A phenylalanine at the end of a helix, with a valine beside it and a proline nearby, gives this site a hydrophobic centre within a rim of charged side chains. It belongs to the CRISPR-associated endoribonuclease Cas2 from the Patescibacteria group, and the binder facing it is a helical minibinder of 63 residues.

The target sequence: MKKGDIERKILDHLLISGAVILALQHPANMSRFLRRLPRDLRRYKETQLRRALHRLKKQGRIEYIKESDNNMTIKITKGGRDFLRKMDFDNLTLERTENWDKKWRLVIFDIPEKKKPAREVLREKLKDLGMKKLQHSIWITPFPCEKEINLIKTVFNLSDYWVDVIITENIGAKEYQMRKHFDLI

The starting binder: MTEDEKANLYAEVYLALKKQPGGKVSPELKKIAKSFLKALSDDASDETINFWFSLVLDVAKRN

Co-folded model of the target and the binder:
């Protein structure tokens, strides 16, 4: 079992649930919390889960918040959310739909020079996602990509004014070339 | 250091790792990049963040 897998699964769970309440600061209470975890996490030994929680706290990715009535919660921090977003960004793929909706997605951007490194990352990721460059700041795909573009904007702090996804059924004279490029003929 | 500046440093490190020959990041560069990312997430001093940032770039250029 790999340590990174446990920590990521804990963060994923905390992100979905928002917070998890620990009843009282007693060893039996930690065991009760660990038993309520998703199936993915229950396969791990209690000692592994405790050590993963300790590492996540030390790394600043979770925090323990004392509630009233001697209850505590474990919450994902901003640092933990940023960590997950960067991992999701690194693993981004664009899913080819089986039944194309006949719509084109144009990613259009005008990113200021002060954010030049992020602009270049965007271009590299659009290329890795299999999009076709029409111009330096205009890229095209037949597949839905708004969630993927929004993640890139979040990770690199890019304004919505700088990056847009335009959806259109008509791209003019380039239609046949783009259908051929994406195997949609 | 602002969040915007940190995002730019992260972007530059990402590009440097992406451009490694054959797409492979050496164990040395991977360790240094992890230290850089930890410094960012820990909100370390500007001196510490810039130290690791510069080291990532220097080691990345050697390959």
């Amino acid at each position: 079992m790999k340590k990174g897998d446990i920590e990521r699964k804990i963060l994923d769970h905390l992100l979905i649930s928002g917070a998890v309440i620990l009843a009282l600061q007693h060893p039996a209470n930690m065991s009760r919390f660990l038993r309520r975890l998703p199936r993915d996490l229950r396969r791990y030994k209690e000692t592994q889960l405790r050590r993963a929680l300790h590492r996540l706290k030390k790394q600043g990715r979770i925090e323990y918040i004392k509630e009233s009535d001697n209850n505590m919660t474990i919450k994902i921090t901003k640092g933990g959310r940023d960590f997950l977003r960067k991992m999701d960004f690194d693993n981004l793929t664009l899913e080819r739909t089986e039944n194309w909706d006949k719509k084109w997605r144009l990613v259009i951007f005008d990113i200021p020079e002060k954010k030049k490194p992020a602009r270049e990352v965007l271009r590299e990721k659009l290329k890795d996602l299999g999009m076709k460059k029409l111009q330096h700041s205009i890229w095209i795909t037949p597949f839905p990509c708004e969630k993927e573009i929004n993640l890139i904007k979040t990770v690199f702090n890019l304004s919505d004014y700088w990056v847009d996804v335009i959806i259109t059924e008509n791209i003019g004279a380039k239609e046949y070339q783009m259908r051929k490029h994406f195997d949609l003929i | 250091m602002t969040e915007d500046e940190k995002a730019n440093l992260y972007a530059e490190v990402y590009l440097a790792l992406k451009k490694q020959p054959g797409g492979k990041v050496s164990p040395e560069l991977k360790k240094i990049a992890k230290s850089f990312l930890k410094a960012l997430s820990d909100d370390a001093s500007d001196e510490t963040i810039n130290f690791w940032f510069s080291l990532v770039l220097d080691v990345a250029k050697r390959n």

All structures here are computed, and each effect is a model's assessment of the predicted interface, with nothing measured.

The binder starts with its first helix lying across the site. Its A7, Y10 and A11 surround that phenylalanine, the target's F156, while its Y14 and L15 rest against the target's V121. Towards the ends of the helix, binder residues E3, D4 and K18 form salt bridges with the target's K78, K115 and D128, respectively. Each step applies binder mutations to the best design so far.

The first step is N8F+A11G+K18R, and predicted affinity for the target is reduced. The binder's N8 hydrogen-bonds to the target's K115 and the backbone of K114, whereas phenylalanine can only lean on P117. Glycine at 11 largely gives up alanine's packing against the target's P117 and F156, and tends to loosen a helix too. Arginine at 18 keeps the salt bridge to D128 and adds one to E124. The losses at 8 and 11 look the likelier causes, though the mutations cannot be separated.

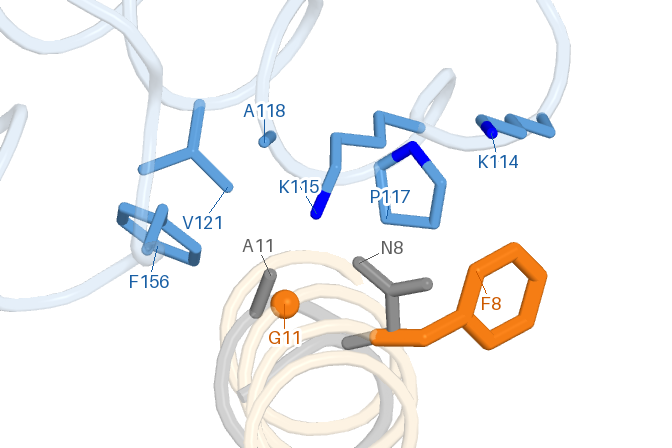
N8F and A11G near the target's K114, K115, P117 and F156, with old side chains in gray, new ones in orange and target residues in blue. Dashes in these pictures mark polar contacts in a single prediction; the discussion ignores those that don't recur across predictions.

Y10F+A11V+L15Y likely makes the binder much looser than the starting design. The original side chains cover a stretch of the target from K86 and F156 across to P117 and V121. The variant cannot be placed reliably, so there are no new contacts to read. Crowding is one possibility, since both valine and tyrosine are bulkier than the residues they replace.

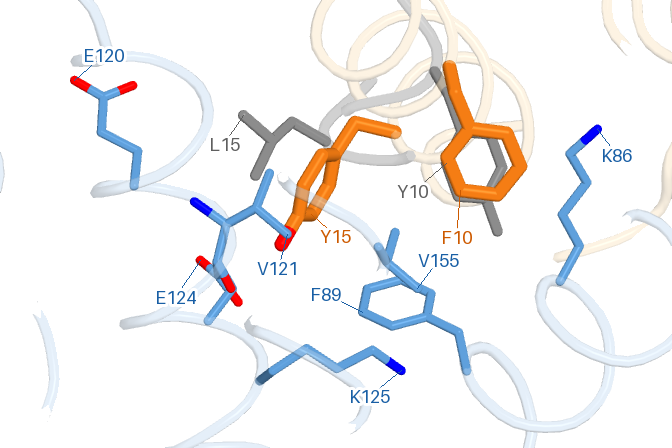
Y10F and L15Y with the target's K86, F89, V121 and E124.

As far as predicted binding goes, D4M is strongly detrimental. The binder's aspartate forms a salt bridge with the target's K115 and a hydrogen bond with N157. Methionine still lies against K115 but replaces neither interaction. With only one residue changed, we can reasonably infer that this polar edge of the site favors a carboxylate.

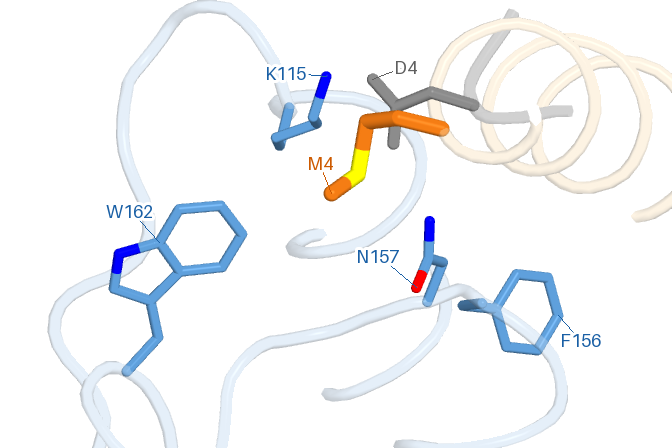
D4M beside the target's K115, F156 and N157.

The computed outcome of L15Y on its own is a large loss in engagement of the target. Leucine nestles against the target's P117, E120 and V121, while tyrosine leaves them for E124. New polar contacts, from the binder's Y14 to the target's D90 and from its K19 to E124, do not compensate. The long, flat ring seems a poor fit where leucine sits.

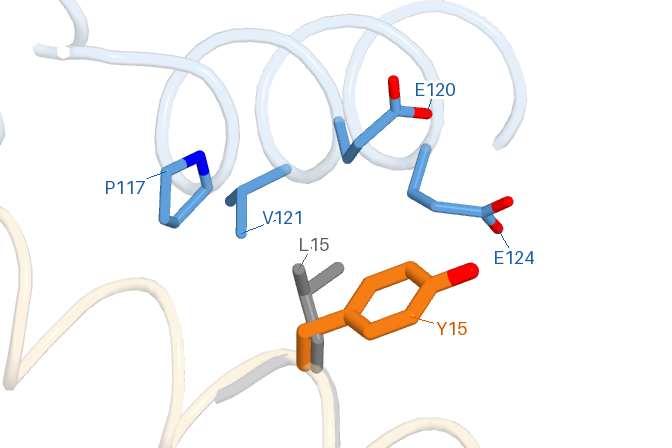
L15Y among the target's P117, E120, V121 and E124.

After K34E, predicted affinity is improved. Neither lysine nor glutamate at this position in the binder's second helix holds a steady contact with the target. Elsewhere, the binder's K18 settles against the target's E124 and its L37 against K86, while its E3 loses the salt bridge to K78. These shifts offer no clear explanation, although a more negative binder might suit a lysine-rich target. K34E is carried forward.

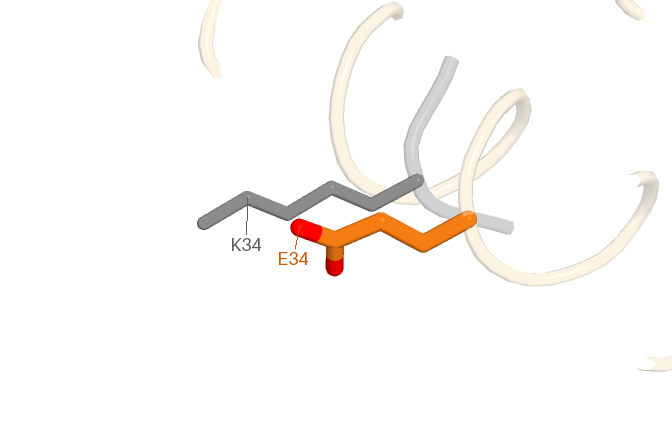
K34E, with no target residue near enough to be drawn.

Relative to this new best design so far, Y10L+Y14E+D43I is expected to give a much looser binder. It removes the rings that rest on the target's F156, F89 and V121, as well as a salt bridge from the binder's loop residue D43 to the target's K78. No trustworthy pose emerges. Putting a charge against a hydrophobic patch is plausibly costly, but any of the three mutations could contribute.

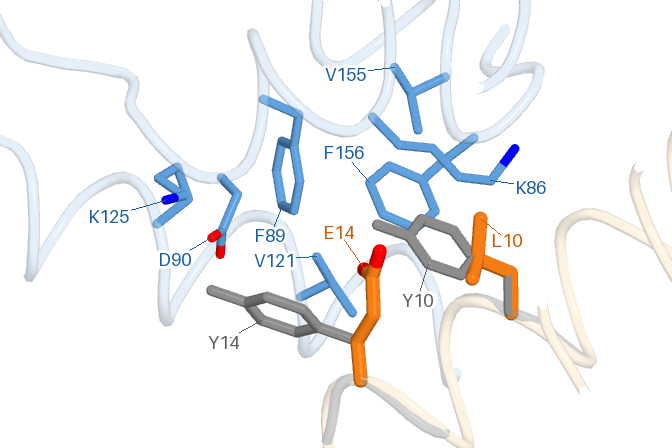
Y10L and Y14E, laid onto the earlier design's pose, near the target's F89, V121 and F156.

For modelled binding, N8K is detrimental. Asparagine's hydrogen bonds to the target's K114 backbone and K115 disappear, and the new lysine only grazes P117. The binder's E3 regains its salt bridge with K78, but other packing slips. A positive side chain is probably unwelcome beside the target's paired lysines.

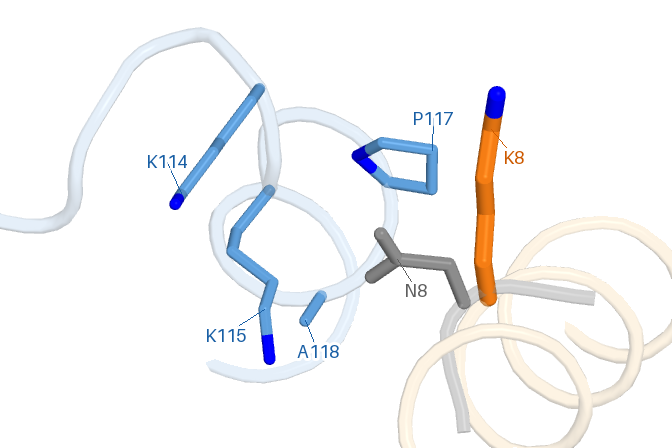
N8K next to the target's K114, K115 and P117.

A11K+E12Y+Y14M brings a large predicted loss of engagement. Beforehand, the binder's A11 and E12 both touch the target's P117, and its Y14 spans F89 and V121. Afterwards, the binder has no dependable placement. A long, charged lysine in alanine's small space is a natural suspect, though this combination cannot single it out.

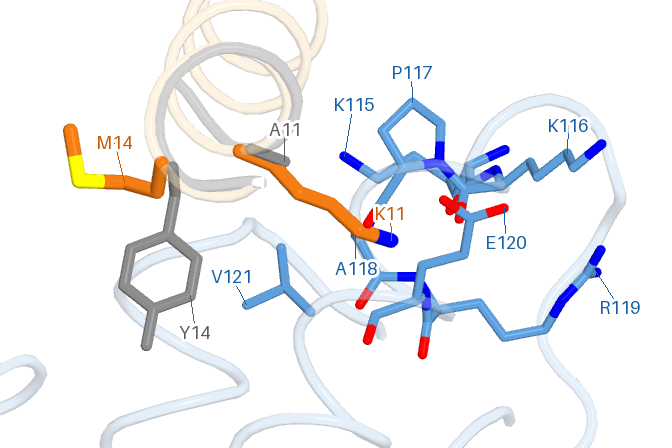
Y14M and A11K, overlaid on the earlier design's pose, with the target's P117, A118 and V121.

Predicted affinity after Y10E+E12L+L37N is greatly reduced. The binder's Y10 and L37 ordinarily lie against the target's K86, with Y10 also covering V155 and F156, while its E12 meets P117. The variant's pose is too uncertain to interpret. Glutamate might look like a partner for K86, but it lacks the broad ring that the neighbouring hydrophobic residues probably need.

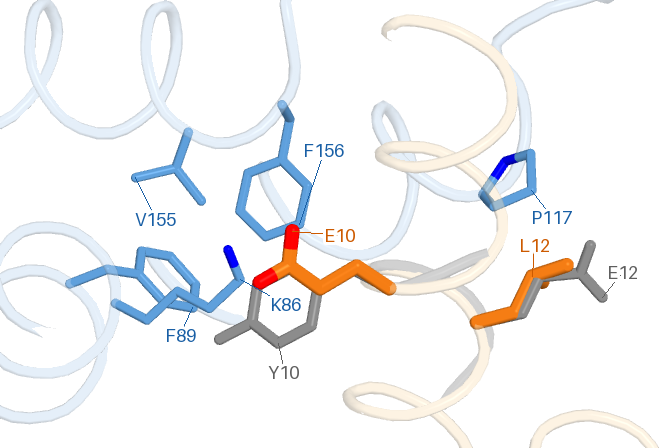
Y10E and E12L, placed on the earlier design's pose, near the target's K86, P117 and F156.

Y10F+L15Y+V56A likely leaves the binder far looser than the best design so far. Phenylalanine at 10 preserves tyrosine's packing, and position 56, in the third helix, has no lasting target contact as either residue. Tyrosine at 15 again abandons the target's P117 and E120, this time touching V121 and E124. Since L15Y is damaging by itself, it may well account for the loss here.

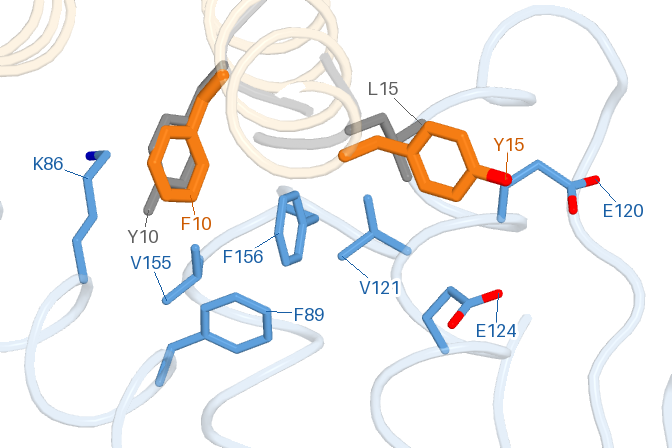
Y10F and L15Y beside the target's K86, F156, V121 and E124.

Where the target is concerned, L15V+K18R+S41G is predicted to be highly detrimental. It shortens the binder's leucine over the target's P117 and V121, swaps the lysine paired with D128, and removes a serine that only brushes R61 and G79. The modelling settles on no convincing arrangement. Valine and glycine both favor helices less than the residues they replace, so the binder's own structure may suffer along with its packing.

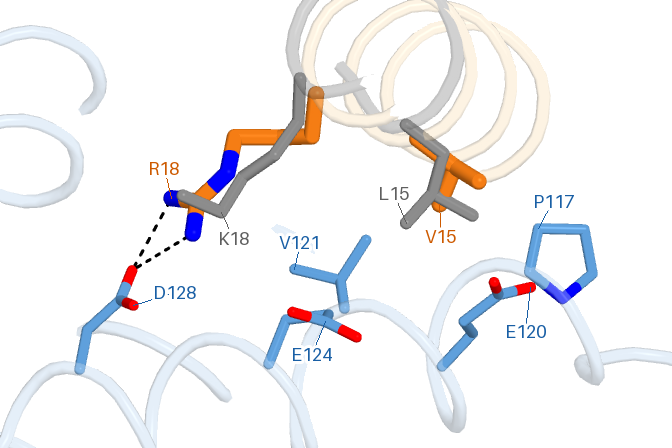
L15V and K18R with the target's P117, V121, E124 and D128.

The outcome of Y10F alone is essentially no change in predicted engagement. Phenylalanine keeps tyrosine's contacts with the target's K86, V155 and F156 and also reaches F89. This suggests that the ring does the work and the hydroxyl is dispensable. It also points to the other mutations in the earlier combinations containing Y10F. With no gain, tyrosine stays.

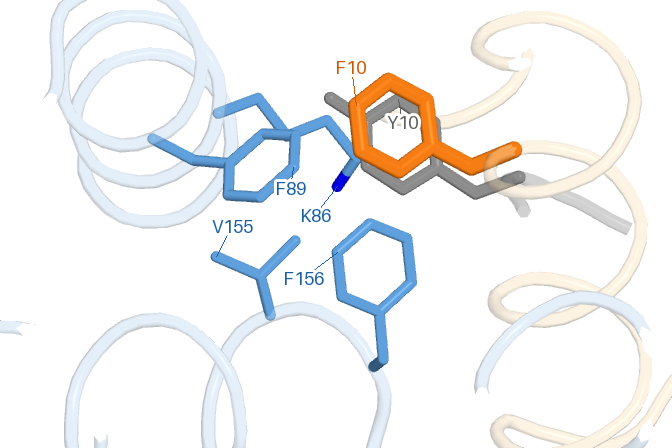
Y10F among the target's K86, F89, V155 and F156.

With E3Y+Y10R+Y14M, expected affinity is sharply reduced. The binder's E3 has no steady partner at this stage, but Y10 and Y14 cover the target's F156, F89 and V121. The variant yields no credible pose. As with Y10L+Y14E+D43I, both rings go at once, which suggests that flexible side chains substitute poorly without telling us which ring matters more.

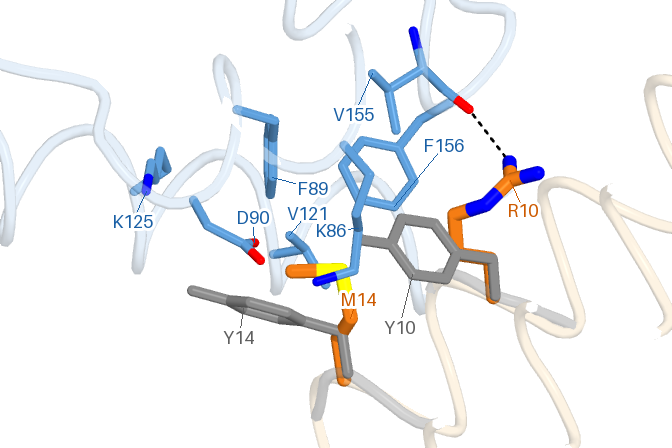
Y14M and Y10R near the target's K86, F89, V121 and F156.

A11N probably makes a much looser binder than the best design so far. Alanine's methyl group tucks between the target's P117 and F156, and this one substitution is enough to leave the pose unresolved. Asparagine presumably brings too much bulk and polarity into a tight, nonpolar space. The results with glycine, valine and lysine, all tried in combinations, are consistent with a spot sized for alanine.

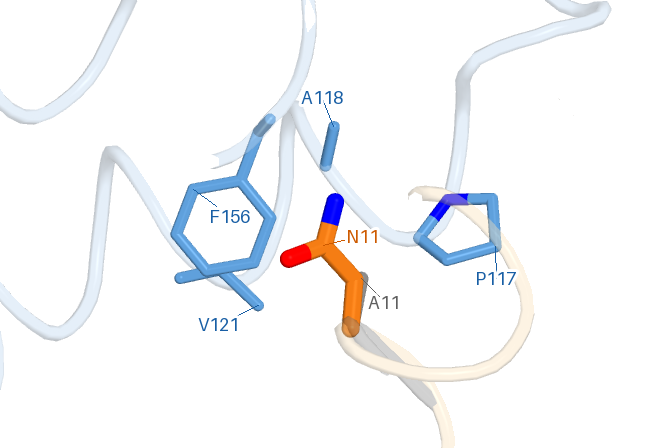
A11N, superimposed on the earlier design's pose, beside the target's P117, V121 and F156.

For binding the target, N8Q+D42K+A44E is computed to be beneficial. Glutamine at 8 lies against the target's K115 without asparagine's hydrogen bonds, so those bonds are evidently not essential in this setting. Lysine at 42 reaches the target's Q59, where aspartate has no steady contact, and loop position 44 stays clear of the target. The binder's S41 gains a hydrogen bond to the target's R61, and its E3 pairs with K78 again, although close to the like-charged D82. Better seating of the second helix may explain the gain, but no single mutation can claim it. All three are carried forward.

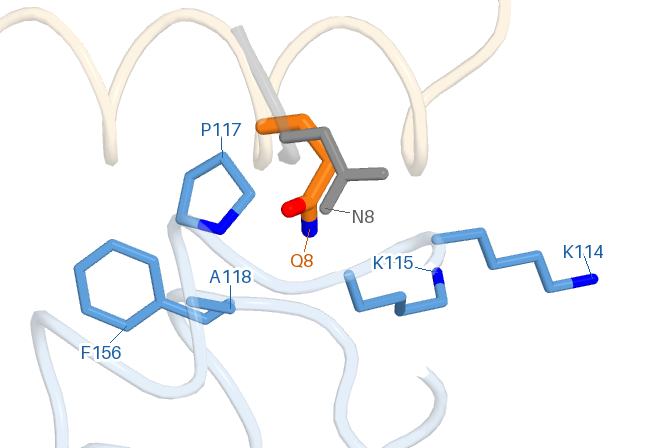
N8Q alongside the target's K114, K115 and P117.

Against this updated design, D4N+Y14F+L37V gives a large loss in modelled engagement. Asparagine at 4 hydrogen-bonds to the target's K115 but forfeits the salt bridge and the link to N157. Phenylalanine at 14 still rests on F89 and V121, and valine at 37 on F83, yet the binder's S41 loses its hold on R61 and G79. The missing charge echoes D4M, though the other mutations may share the blame.

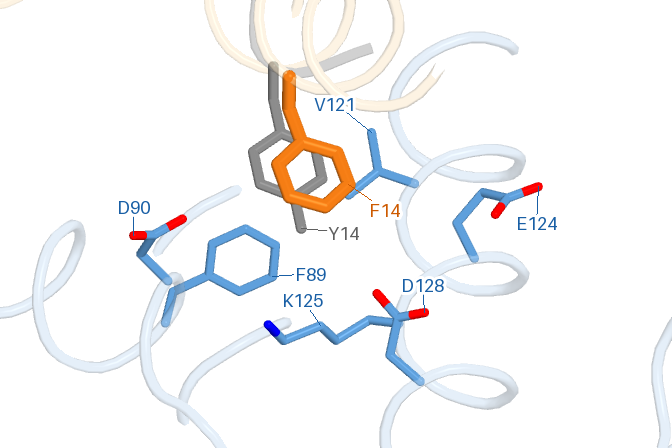
Y14F with the target's F89, D90, V121 and K125.

Affinity after K42E is predicted to be greatly reduced. Glutamate touches the target's Q59 just as lysine does, but the neighbouring binder residue S41 loses its hydrogen bond and packing with R61. Charge attraction alone would not suggest this result, since the target's nearby K58 and R61 are positive. An acid here may instead unsettle how the end of the second helix sits.

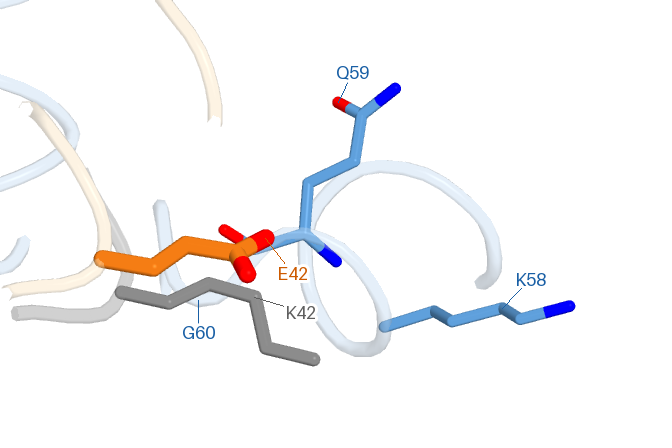
K42E facing the target's K58, Q59 and G60.

K42R likely makes the binder neither tighter nor looser than the best design so far. Arginine keeps the contact with the target's Q59 and adds a hydrogen bond to the backbone of K58, with no apparent benefit. Either long, positive side chain seems to serve, and lysine is retained.

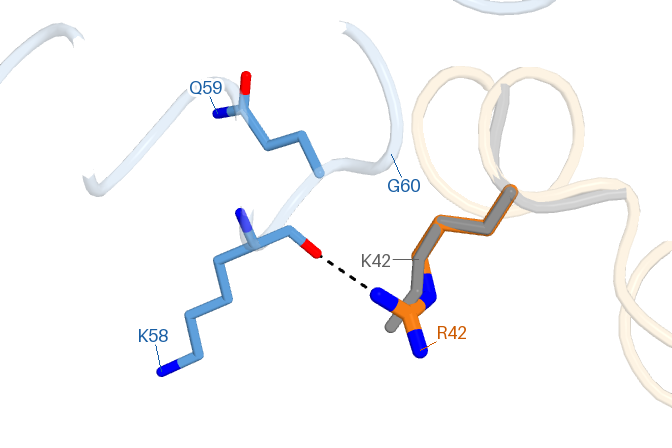
K42R next to the target's K58, Q59 and G60.

The best design overall carries N8Q+K34E+D42K+A44E. It is predicted to bind far better than the starting design, and its interface is modelled with confidence.

The final binder: MTEDEKAQLYAEVYLALKKQPGGKVSPELKKIAESFLKALSKDESDETINFWFSLVLDVAKRN

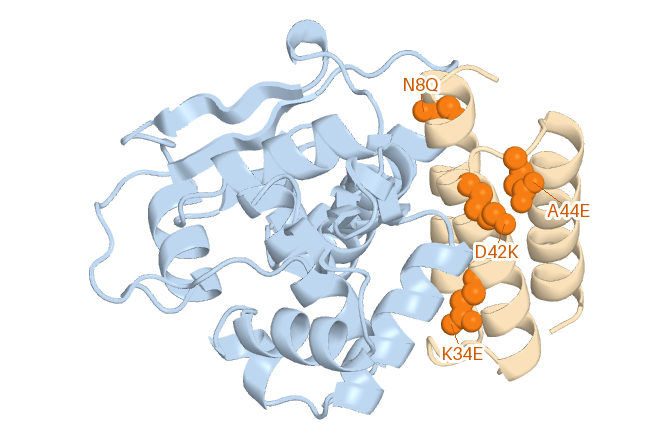
The whole final complex, with the target in pale blue, the binder in pale orange and side chains that differ from the start as orange spheres.

For this target, the predictions favor a helix fitted closely over F156, P117, V121 and F89. That means alanine at binder position 11, leucine at 15 and an aromatic ring at 10, either tyrosine or phenylalanine. Tyrosine at 14 is the safest choice, although it is never varied alone. At the rim, they favor aspartate at 4 for the target's K115 and N157, and a neutral amide at 8, while the best design keeps lysine at 18 opposite D128. On the second helix, lysine or arginine at 42 suits the target's Q59, with the binder's S41 meeting R61 and its L37 resting on F83. Glutamate at 34 helps without a steady target contact.

The substitutions to avoid, by these same predictions, are a bulkier or polar side chain at binder position 11, tyrosine at 15, loss of the acid at 4, lysine at 8 and glutamate at 42. Stripping the rings from 10 and 14 also looks risky. The predicted gains come from changes around the edges, with the hydrophobic centre left intact.